# Mutating a nanobody against the molybdopterin synthase sulfur carrier subunit

The target is the molybdopterin synthase sulfur carrier subunit from Alphaproteobacteria.

Target sequence: MNLKYFAWIAEIIDKREESLEIPSGIETIGQLIDYLSSIDEAYKKAFEKRKSIKFAVNRVLVNENELISKADEVAFFPPMTGG

Starting nanobody, numbered sequentially along the chain: QVQLVESGGGSVQAGGSLRLSCAASGNTSTIFQYGWFRQAPGKEREGVAALITEDGSTYYADSVKGRFTVSLDNAKNTVYLQMNSLKPEDTALYYCAAYAERDDDDDDDPGGTDYWGQGTQVTVSA

This is the structural model for those sequences.
Amino acid sequence: MNLKYFAWIAEIIDKREESLEIPSGIETIGQLIDYLSSIDEAYKKAFEKRKSIKFAVNRVLVNENELISKADEVAFFPPMTGG
Amino acid sequence: QVQLVESGGGSVQAGGSLRLSCAASGNTSTIFQYGWFRQAPGKEREGVAALITEDGSTYYADSVKGRFTVSLDNAKNTVYLQMNSLKPEDTALYYCAAYAERDDDDDDDPGGTDYWGQGTQVTVSA
């Protein structure tokens, strides 16, 4: 799985892109976030603000309940809901 | 401060194409993300497309992927939304948005400041 991080998210994680092997049982973006938050304090810090993060799977805007697979690209970036 | 002005809206028959423009002015070098949103009558505003200025990456709502293309002309500070194969359900008021970095060190707000245009109407008739 390819992961992309943008803006302040990438700054907190100190990565812009990485490849990650997903443990079995991780099926949604929400579960992926929980997993990442469990393995490193940088991810935990970045995802404390997960309500302020938007997600995409293979360049399609999605929510936390979206199903993911090992071959997917998952992107994390700032919200587009202002106003 | 950033100002955004949309143009290019209008009426078109289903299957037609339109190109929206969003001219950005002011402190445009602070913008790290552009977006297009739309709101149909009686519905909530929804995200349509996003462009990340850092690397030019683009993202789309599932309902428009393959039909709409967002692009940026840095020299003109203008964002475009090319809309092809238009359908009646694409009828909406379309807004351009920009997310810019904060100018100072205020730690209370981890994101940026967002700016919005006034919107441009797109009407697609059957």

All structures and effects on binding here are computed predictions, not measurements.

## Q33Y, Y99D and P110L

The predicted binding outlook for Q33Y, Y99D and P110L is negative relative to the starting design. Originally, the binder's Gln33 (CDR1) and Tyr99 (CDR3) both rest against target Met80, with Tyr99 also covering target Pro79. Binder Pro110 only grazes target Trp8 and Lys49. The mutant cannot be placed reliably, but a charged aspartate is plausibly a poor substitute for a ring beside proline and methionine.

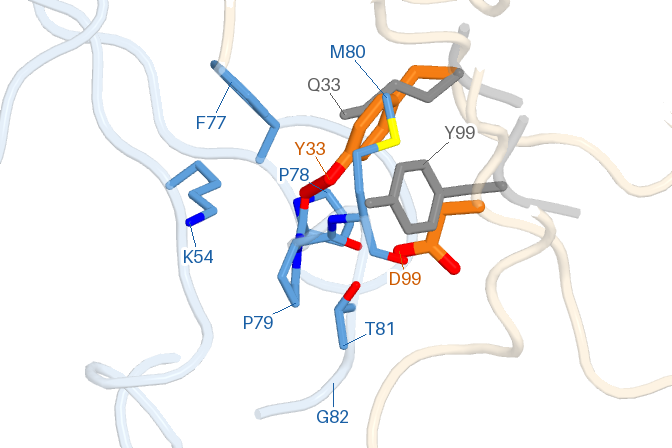
Q33Y and Y99D near target Pro79 and Met80, with old side chains in gray, new ones in orange and target residues in blue. Throughout, dashed lines are the polar contacts of just the one model drawn; some don't hold up in repeat predictions, and the text doesn't count them.

## Q33Y and Y99D

The modelled outcome of Q33Y with Y99D is a less stable complex than the starting one. Binder Pro110 is intact this time, yet the docking remains uncertain. The two mutations facing target Met80 are therefore enough to do harm, though their shares cannot be separated.

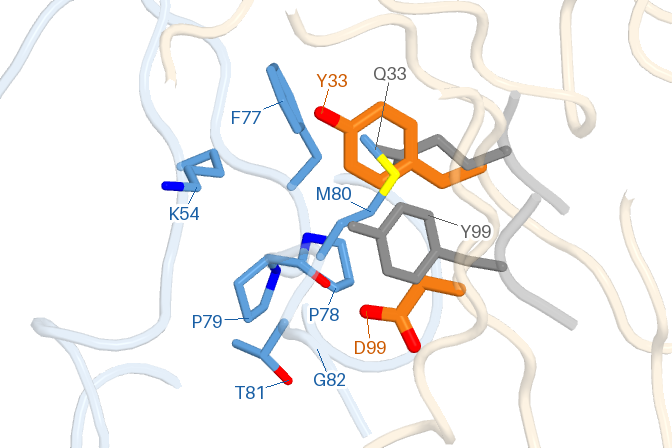
Q33Y and Y99D beside the target stretch from Phe77 to Gly82.

## A50S, Y59G and Y99A

As far as predicted binding goes, A50S, Y59G and Y99A together are strongly detrimental. In the starting CDR2, Ala50 has no consistent partner, but Tyr59 lies across target Ala56, Arg59, Leu61, Ala75 and Phe77. The mutant removes both that ring and the one against target Pro79 and Met80. Losing so much packing surface may be why no clear binding mode emerges.

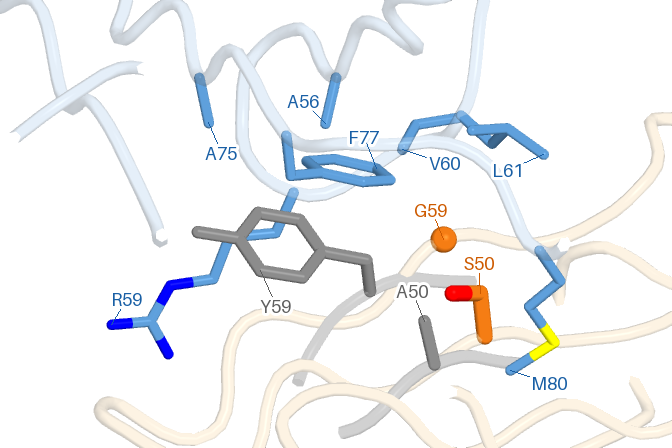
Y59G and A50S with target Ala56, Arg59, Leu61 and Phe77.

## F32R, Q33Y and Y99D

Here F32R, Q33Y and Y99D lower predicted binding. Binder Phe32 in CDR1 normally sits against target Ala7 and Pro78, nonpolar neighbors with little to offer an arginine. The mutant has no dependable pose, and adding F32R does not rescue the other two mutations.

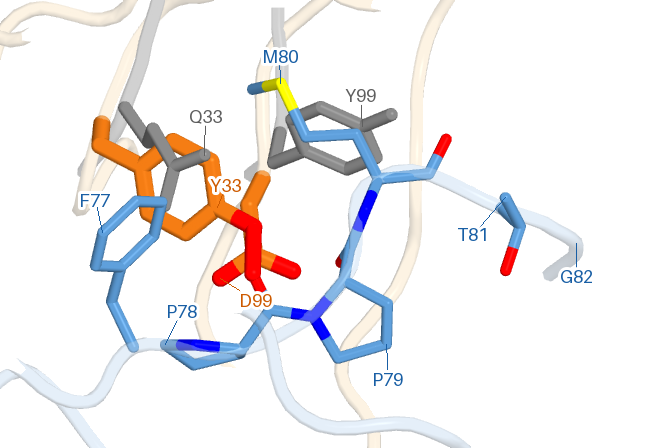
Q33Y and Y99D alongside target Pro78, Pro79 and Met80.

## S57L and Y59W

Under S57L and Y59W, modelled binding is severely impaired. In the starting CDR2, Ser57 lightly brushes target Lys4, Phe6 and Arg59, near the patch that binder Tyr59 fills. Both mutations add bulk, so crowding is a reasonable guess, but the mutant's placement is too uncertain to confirm it.

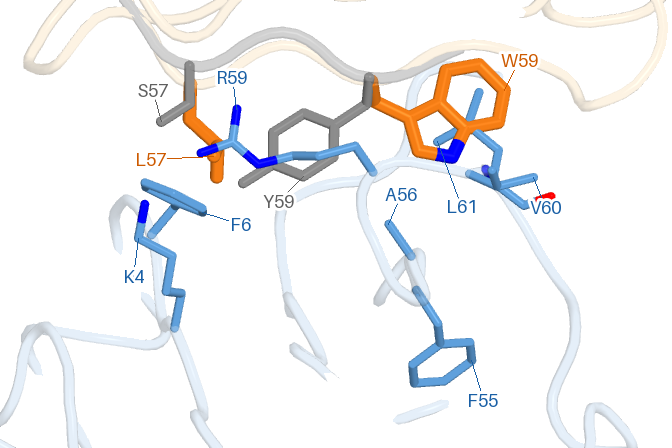
Y59W and S57L laid onto the earlier design's pose, near target Lys4, Phe6, Arg59 and Leu61.

## Y34V and D55K

Relative to the starting design, Y34V with D55K is expected to be very detrimental to binding. Binder Tyr34 (CDR1) only skims target Met80, while binder Asp55 (CDR2) sits at the edge of target Lys4 and Phe6. No convincing complex forms in the model. The new lysine might repel Lys4, and valine might support the nanobody's own fold less well.

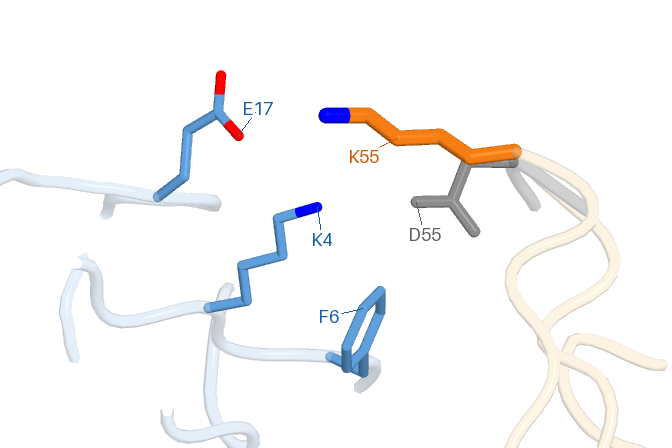
D55K beside target Lys4, Phe6 and Glu17.

## Y59K and G111V

The computed binding outlook for Y59K with G111V is strongly negative. Binder Gly111 in CDR3 makes only marginal contact with target Trp8, so Tyr59 is the more obvious loss. Lysine would bring a positive charge to a largely nonpolar patch bordered by target Arg59. That remains an inference, as the mutant has no settled position on the target.

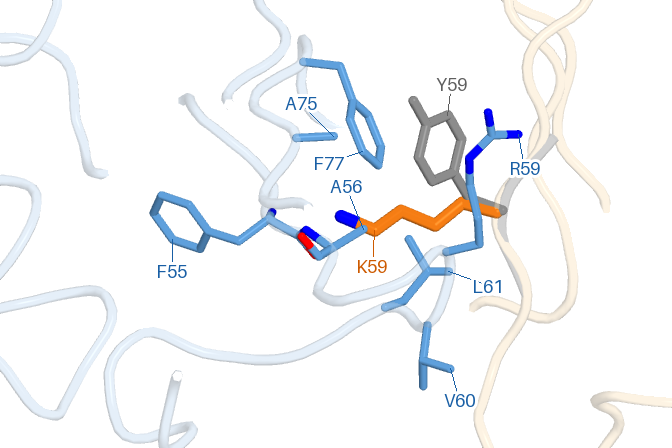
Y59K laid onto the earlier design's pose, among target Ala56, Arg59, Leu61 and Phe77.

## G111E and D114E

The predicted outcome of G111E with D114E is a complex of roughly unchanged stability. In CDR3, Glu111 now leans on target Trp8 and hydrogen bonds to target Ser52. Meanwhile, binder Glu114 gives up the aspartate's contact with target Gly82 and only grazes Thr81 and Gly83, although binder Trp116 picks up target Thr81. Gains and losses may cancel, and the starting design remains the best so far.

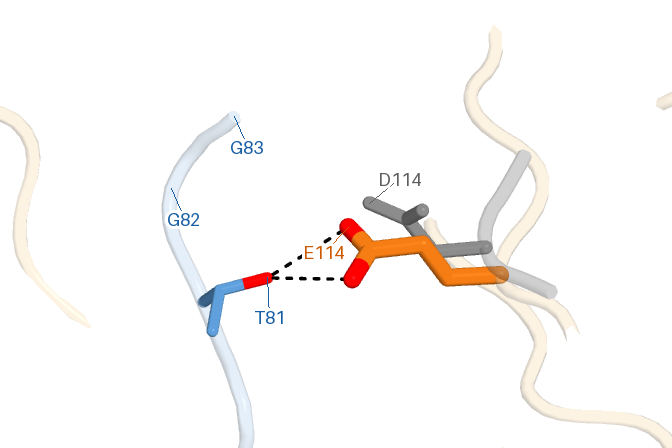
D114E next to target Thr81, Gly82 and Gly83.

## Y34I, D55R and S57A

As far as modelled binding goes, Y34I, D55R and S57A are detrimental. All three original side chains touch the target only lightly, and the mutant's contacts cannot be trusted. As with Y34V and D55K, a positive charge near target Lys4 arrives together with loss of the binder's Tyr34 ring, so either could be responsible.

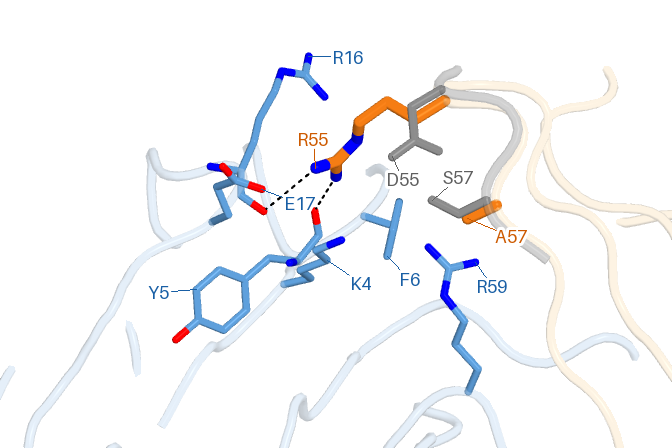
D55R and S57A near target Lys4, Phe6, Arg16 and Arg59.

## E54K and Y59F

Here E54K with Y59F sharply lowers expected binding. Binder Glu54 in CDR2 forms a salt bridge with target Arg16, which lysine would replace with like charges. Phenylalanine keeps the ring of binder Tyr59 but drops its hydroxyl. The charge reversal is a natural suspect, but without a reliable pose or a single mutant, Y59F cannot be cleared.

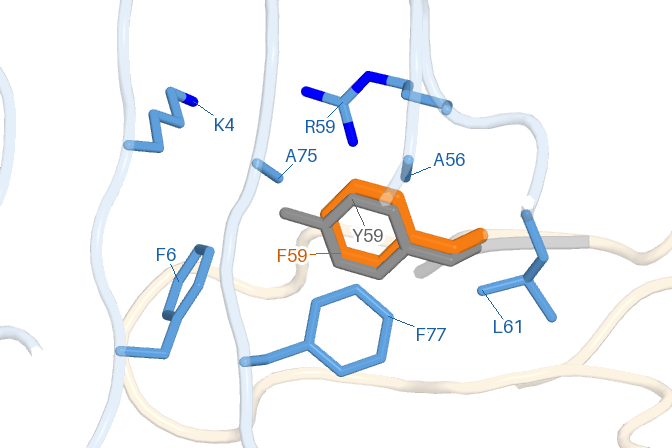
Y59F with target Ala56, Arg59, Leu61, Ala75 and Phe77.

## T58P, Y99K and P110S

Under T58P, Y99K and P110S, predicted binding is improved. Where tyrosine lay against target Pro79 and Met80, Lys99 lies along Pro78 and Met80 and hydrogen bonds to the Pro79 backbone. Lysine seems suited to this loop, offering a hydrocarbon stem for packing and an amine for a carbonyl.

Binder Pro58 touches target Arg59 as faintly as threonine did, and Ser110 has no lasting contact. Elsewhere, binder Asp55 gains a salt bridge with target Lys4, and binder Asp114 settles against target Met80 and Thr81. All three mutations carry forward into the best design so far.

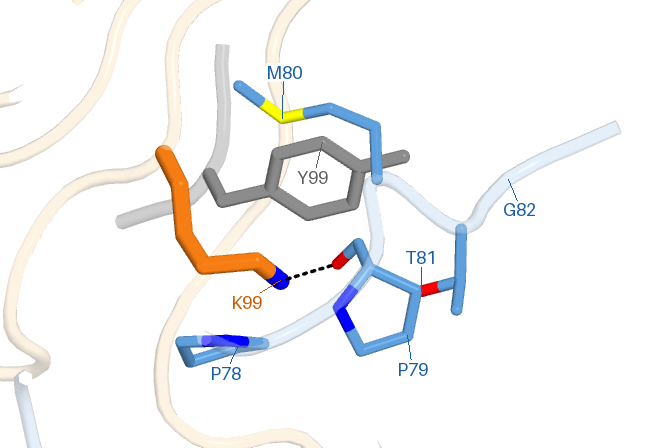
Y99K beside target Pro78, Pro79 and Met80.

## F32L and D114A

Relative to the best design so far, F32L with D114A is expected to benefit binding. Binder Leu32 loses the phenylalanine's contact with target Ala7. Binder Ala114 stays on target Met80 but gives up the aspartate's packing and hydrogen bonds with Thr81.

Binder Lys99 trades its contact with target Pro78 for a hydrogen bond to the Met80 backbone, while binder Lys65 and Trp116 lose hydrogen bonds to the backbones of target Asn58 and Thr81, respectively. With so many losses, the contacts do not readily explain the gain. Both mutations are kept.

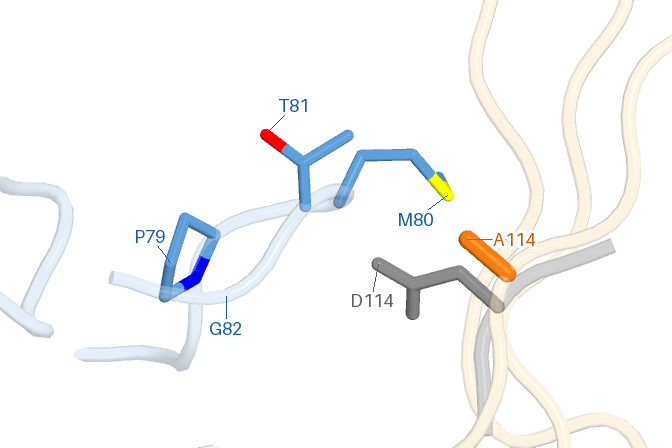
D114A near target Met80 and Thr81.

## T53R and K99Y

The predicted binding outlook for T53R with K99Y is strongly negative. Position 53 in CDR2 has no consistent target contact before or after. The restored Tyr99 rests on target Pro78 and Met80 but lacks lysine's hydrogen bonds to the Pro79 and Met80 backbone. Binder Leu32 reaches target Ala7, while binder Asp55 slips off target Phe6. This suggests that lysine's hydrogen bonds matter, although T53R may contribute to the drop.

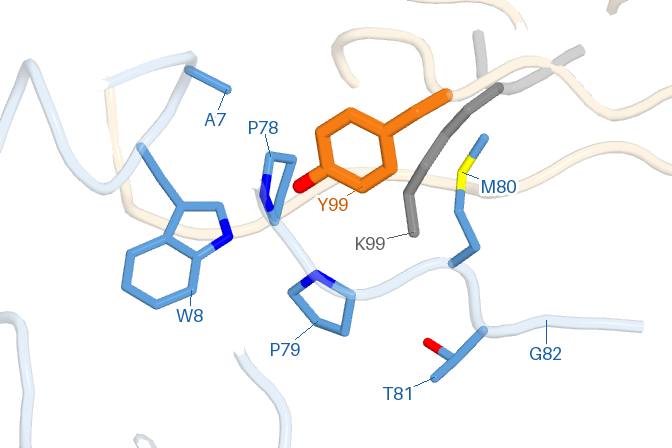
K99Y with target Pro78, Pro79 and Met80.

## Y34F, S57G and D109T

The computed outcome of Y34F, S57G and D109T is a much less stable complex. Binder Phe34 still only skims target Met80, Gly57 makes a backbone hydrogen bond to target Arg59, and Thr109 in CDR3 meets target Trp8, where aspartate had no steady partner.

However, binder Glu54 shifts its packing from target Arg16 to Phe6, binder Tyr59 leaves target Phe77, and binder Lys99 loses its bond to the target's Met80 backbone. The new contacts apparently cannot make up for disturbing the established ones.

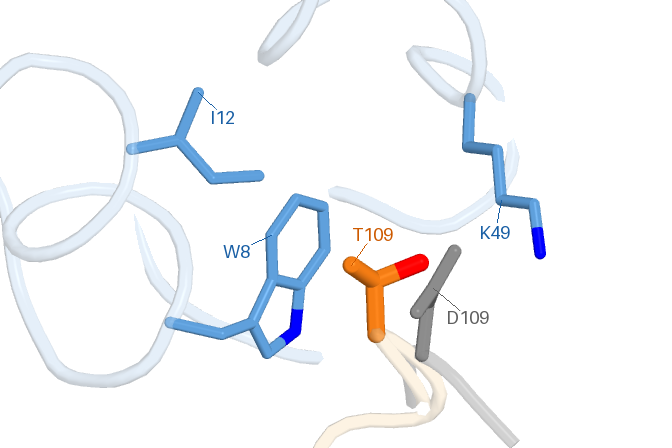
D109T near target Trp8, Ile12 and Lys49.

## Q33N and A97K

As far as predicted binding goes, Q33N with A97K is highly detrimental. In the best design so far, Gln33 touches target Phe77 and Met80 and hydrogen bonds to the Pro78 backbone, while Ala97 in CDR3 also lines Met80. The mutant cannot be docked with confidence. Asparagine may be too short to keep that bond, and lysine may crowd the methionine.

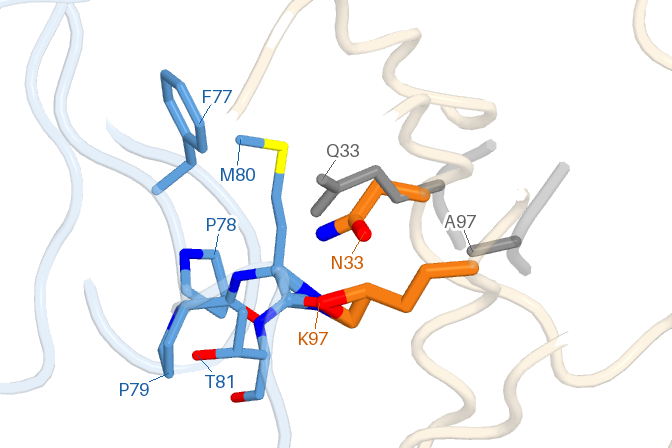
Q33N and A97K around target Phe77, Pro78 and Met80.

## E101P and G111F

Here E101P with G111F raises predicted binding. Where glycine only brushed target Trp8, Phe111 nestles against Trp8, Lys49 and Gly83, plausibly because a ring suits both the indole and the lysine's hydrocarbon stem. Position 101, also in CDR3, has no regular target contact either way, though proline could stiffen the loop, so the credit cannot be divided.

In CDR2, Ala50 now meets target Phe77, Ser57 hydrogen bonds to target Lys4, and Pro58 makes a backbone hydrogen bond to target Arg59. Both mutations are kept.

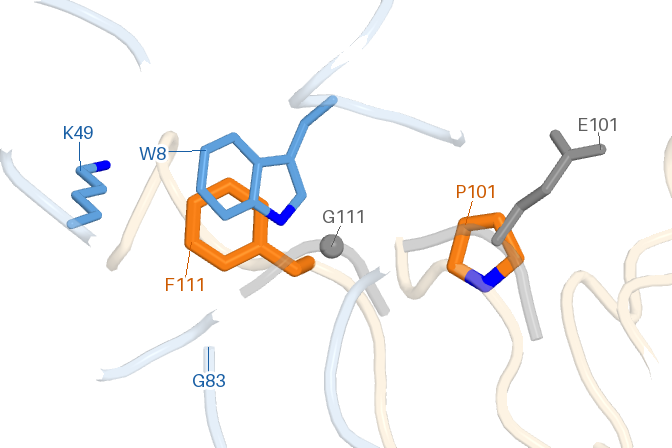
G111F and E101P with target Trp8, Lys49 and Gly83.

## The design with F32L, T58P, Y99K, E101P, P110S, G111F and D114A

This is the best design overall, with a confidently modelled interface and far better predicted binding than the start.

Final sequence: QVQLVESGGGSVQAGGSLRLSCAASGNTSTILQYGWFRQAPGKEREGVAALITEDGSPYYADSVKGRFTVSLDNAKNTVYLQMNSLKPEDTALYYCAAKAPRDDDDDDDSFGTAYWGQGTQVTVSA

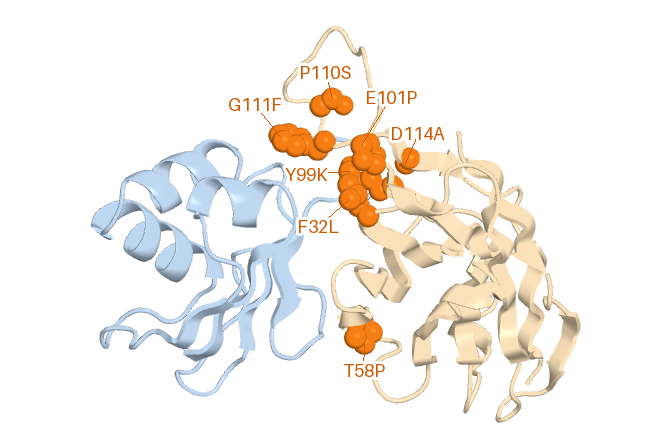
The whole final complex, with the target in pale blue, the binder in pale orange and side chains that differ from the start as orange spheres.

## What this target wants from a binder

The predictions favor tyrosine at binder position 59, spread over the patch around target Ala56, Leu61 and Phe77, with hydrophobic Ile52 covering target Phe6 and Phe77. Alongside, framework Tyr60 pairs backbone to backbone with target Arg59 and Leu61. Acidic residues at binder positions 54 and 55 complement target Arg16 and Lys4.

Around target Met80, the models favor a snug lining from binder Gln33, Phe37, Ala97, Lys99, Ala114 and Trp116, with the glutamine and lysine hydrogen bonding to the target loop's backbone. An aromatic ring at binder position 111 appears to suit target Trp8.

The predictions argue against replacing binder Tyr59, putting positive charges at 54 or 55, and disturbing Gln33, Ala97 or Lys99. Each of those warnings comes from combined mutations, so none proves the effect of a single residue.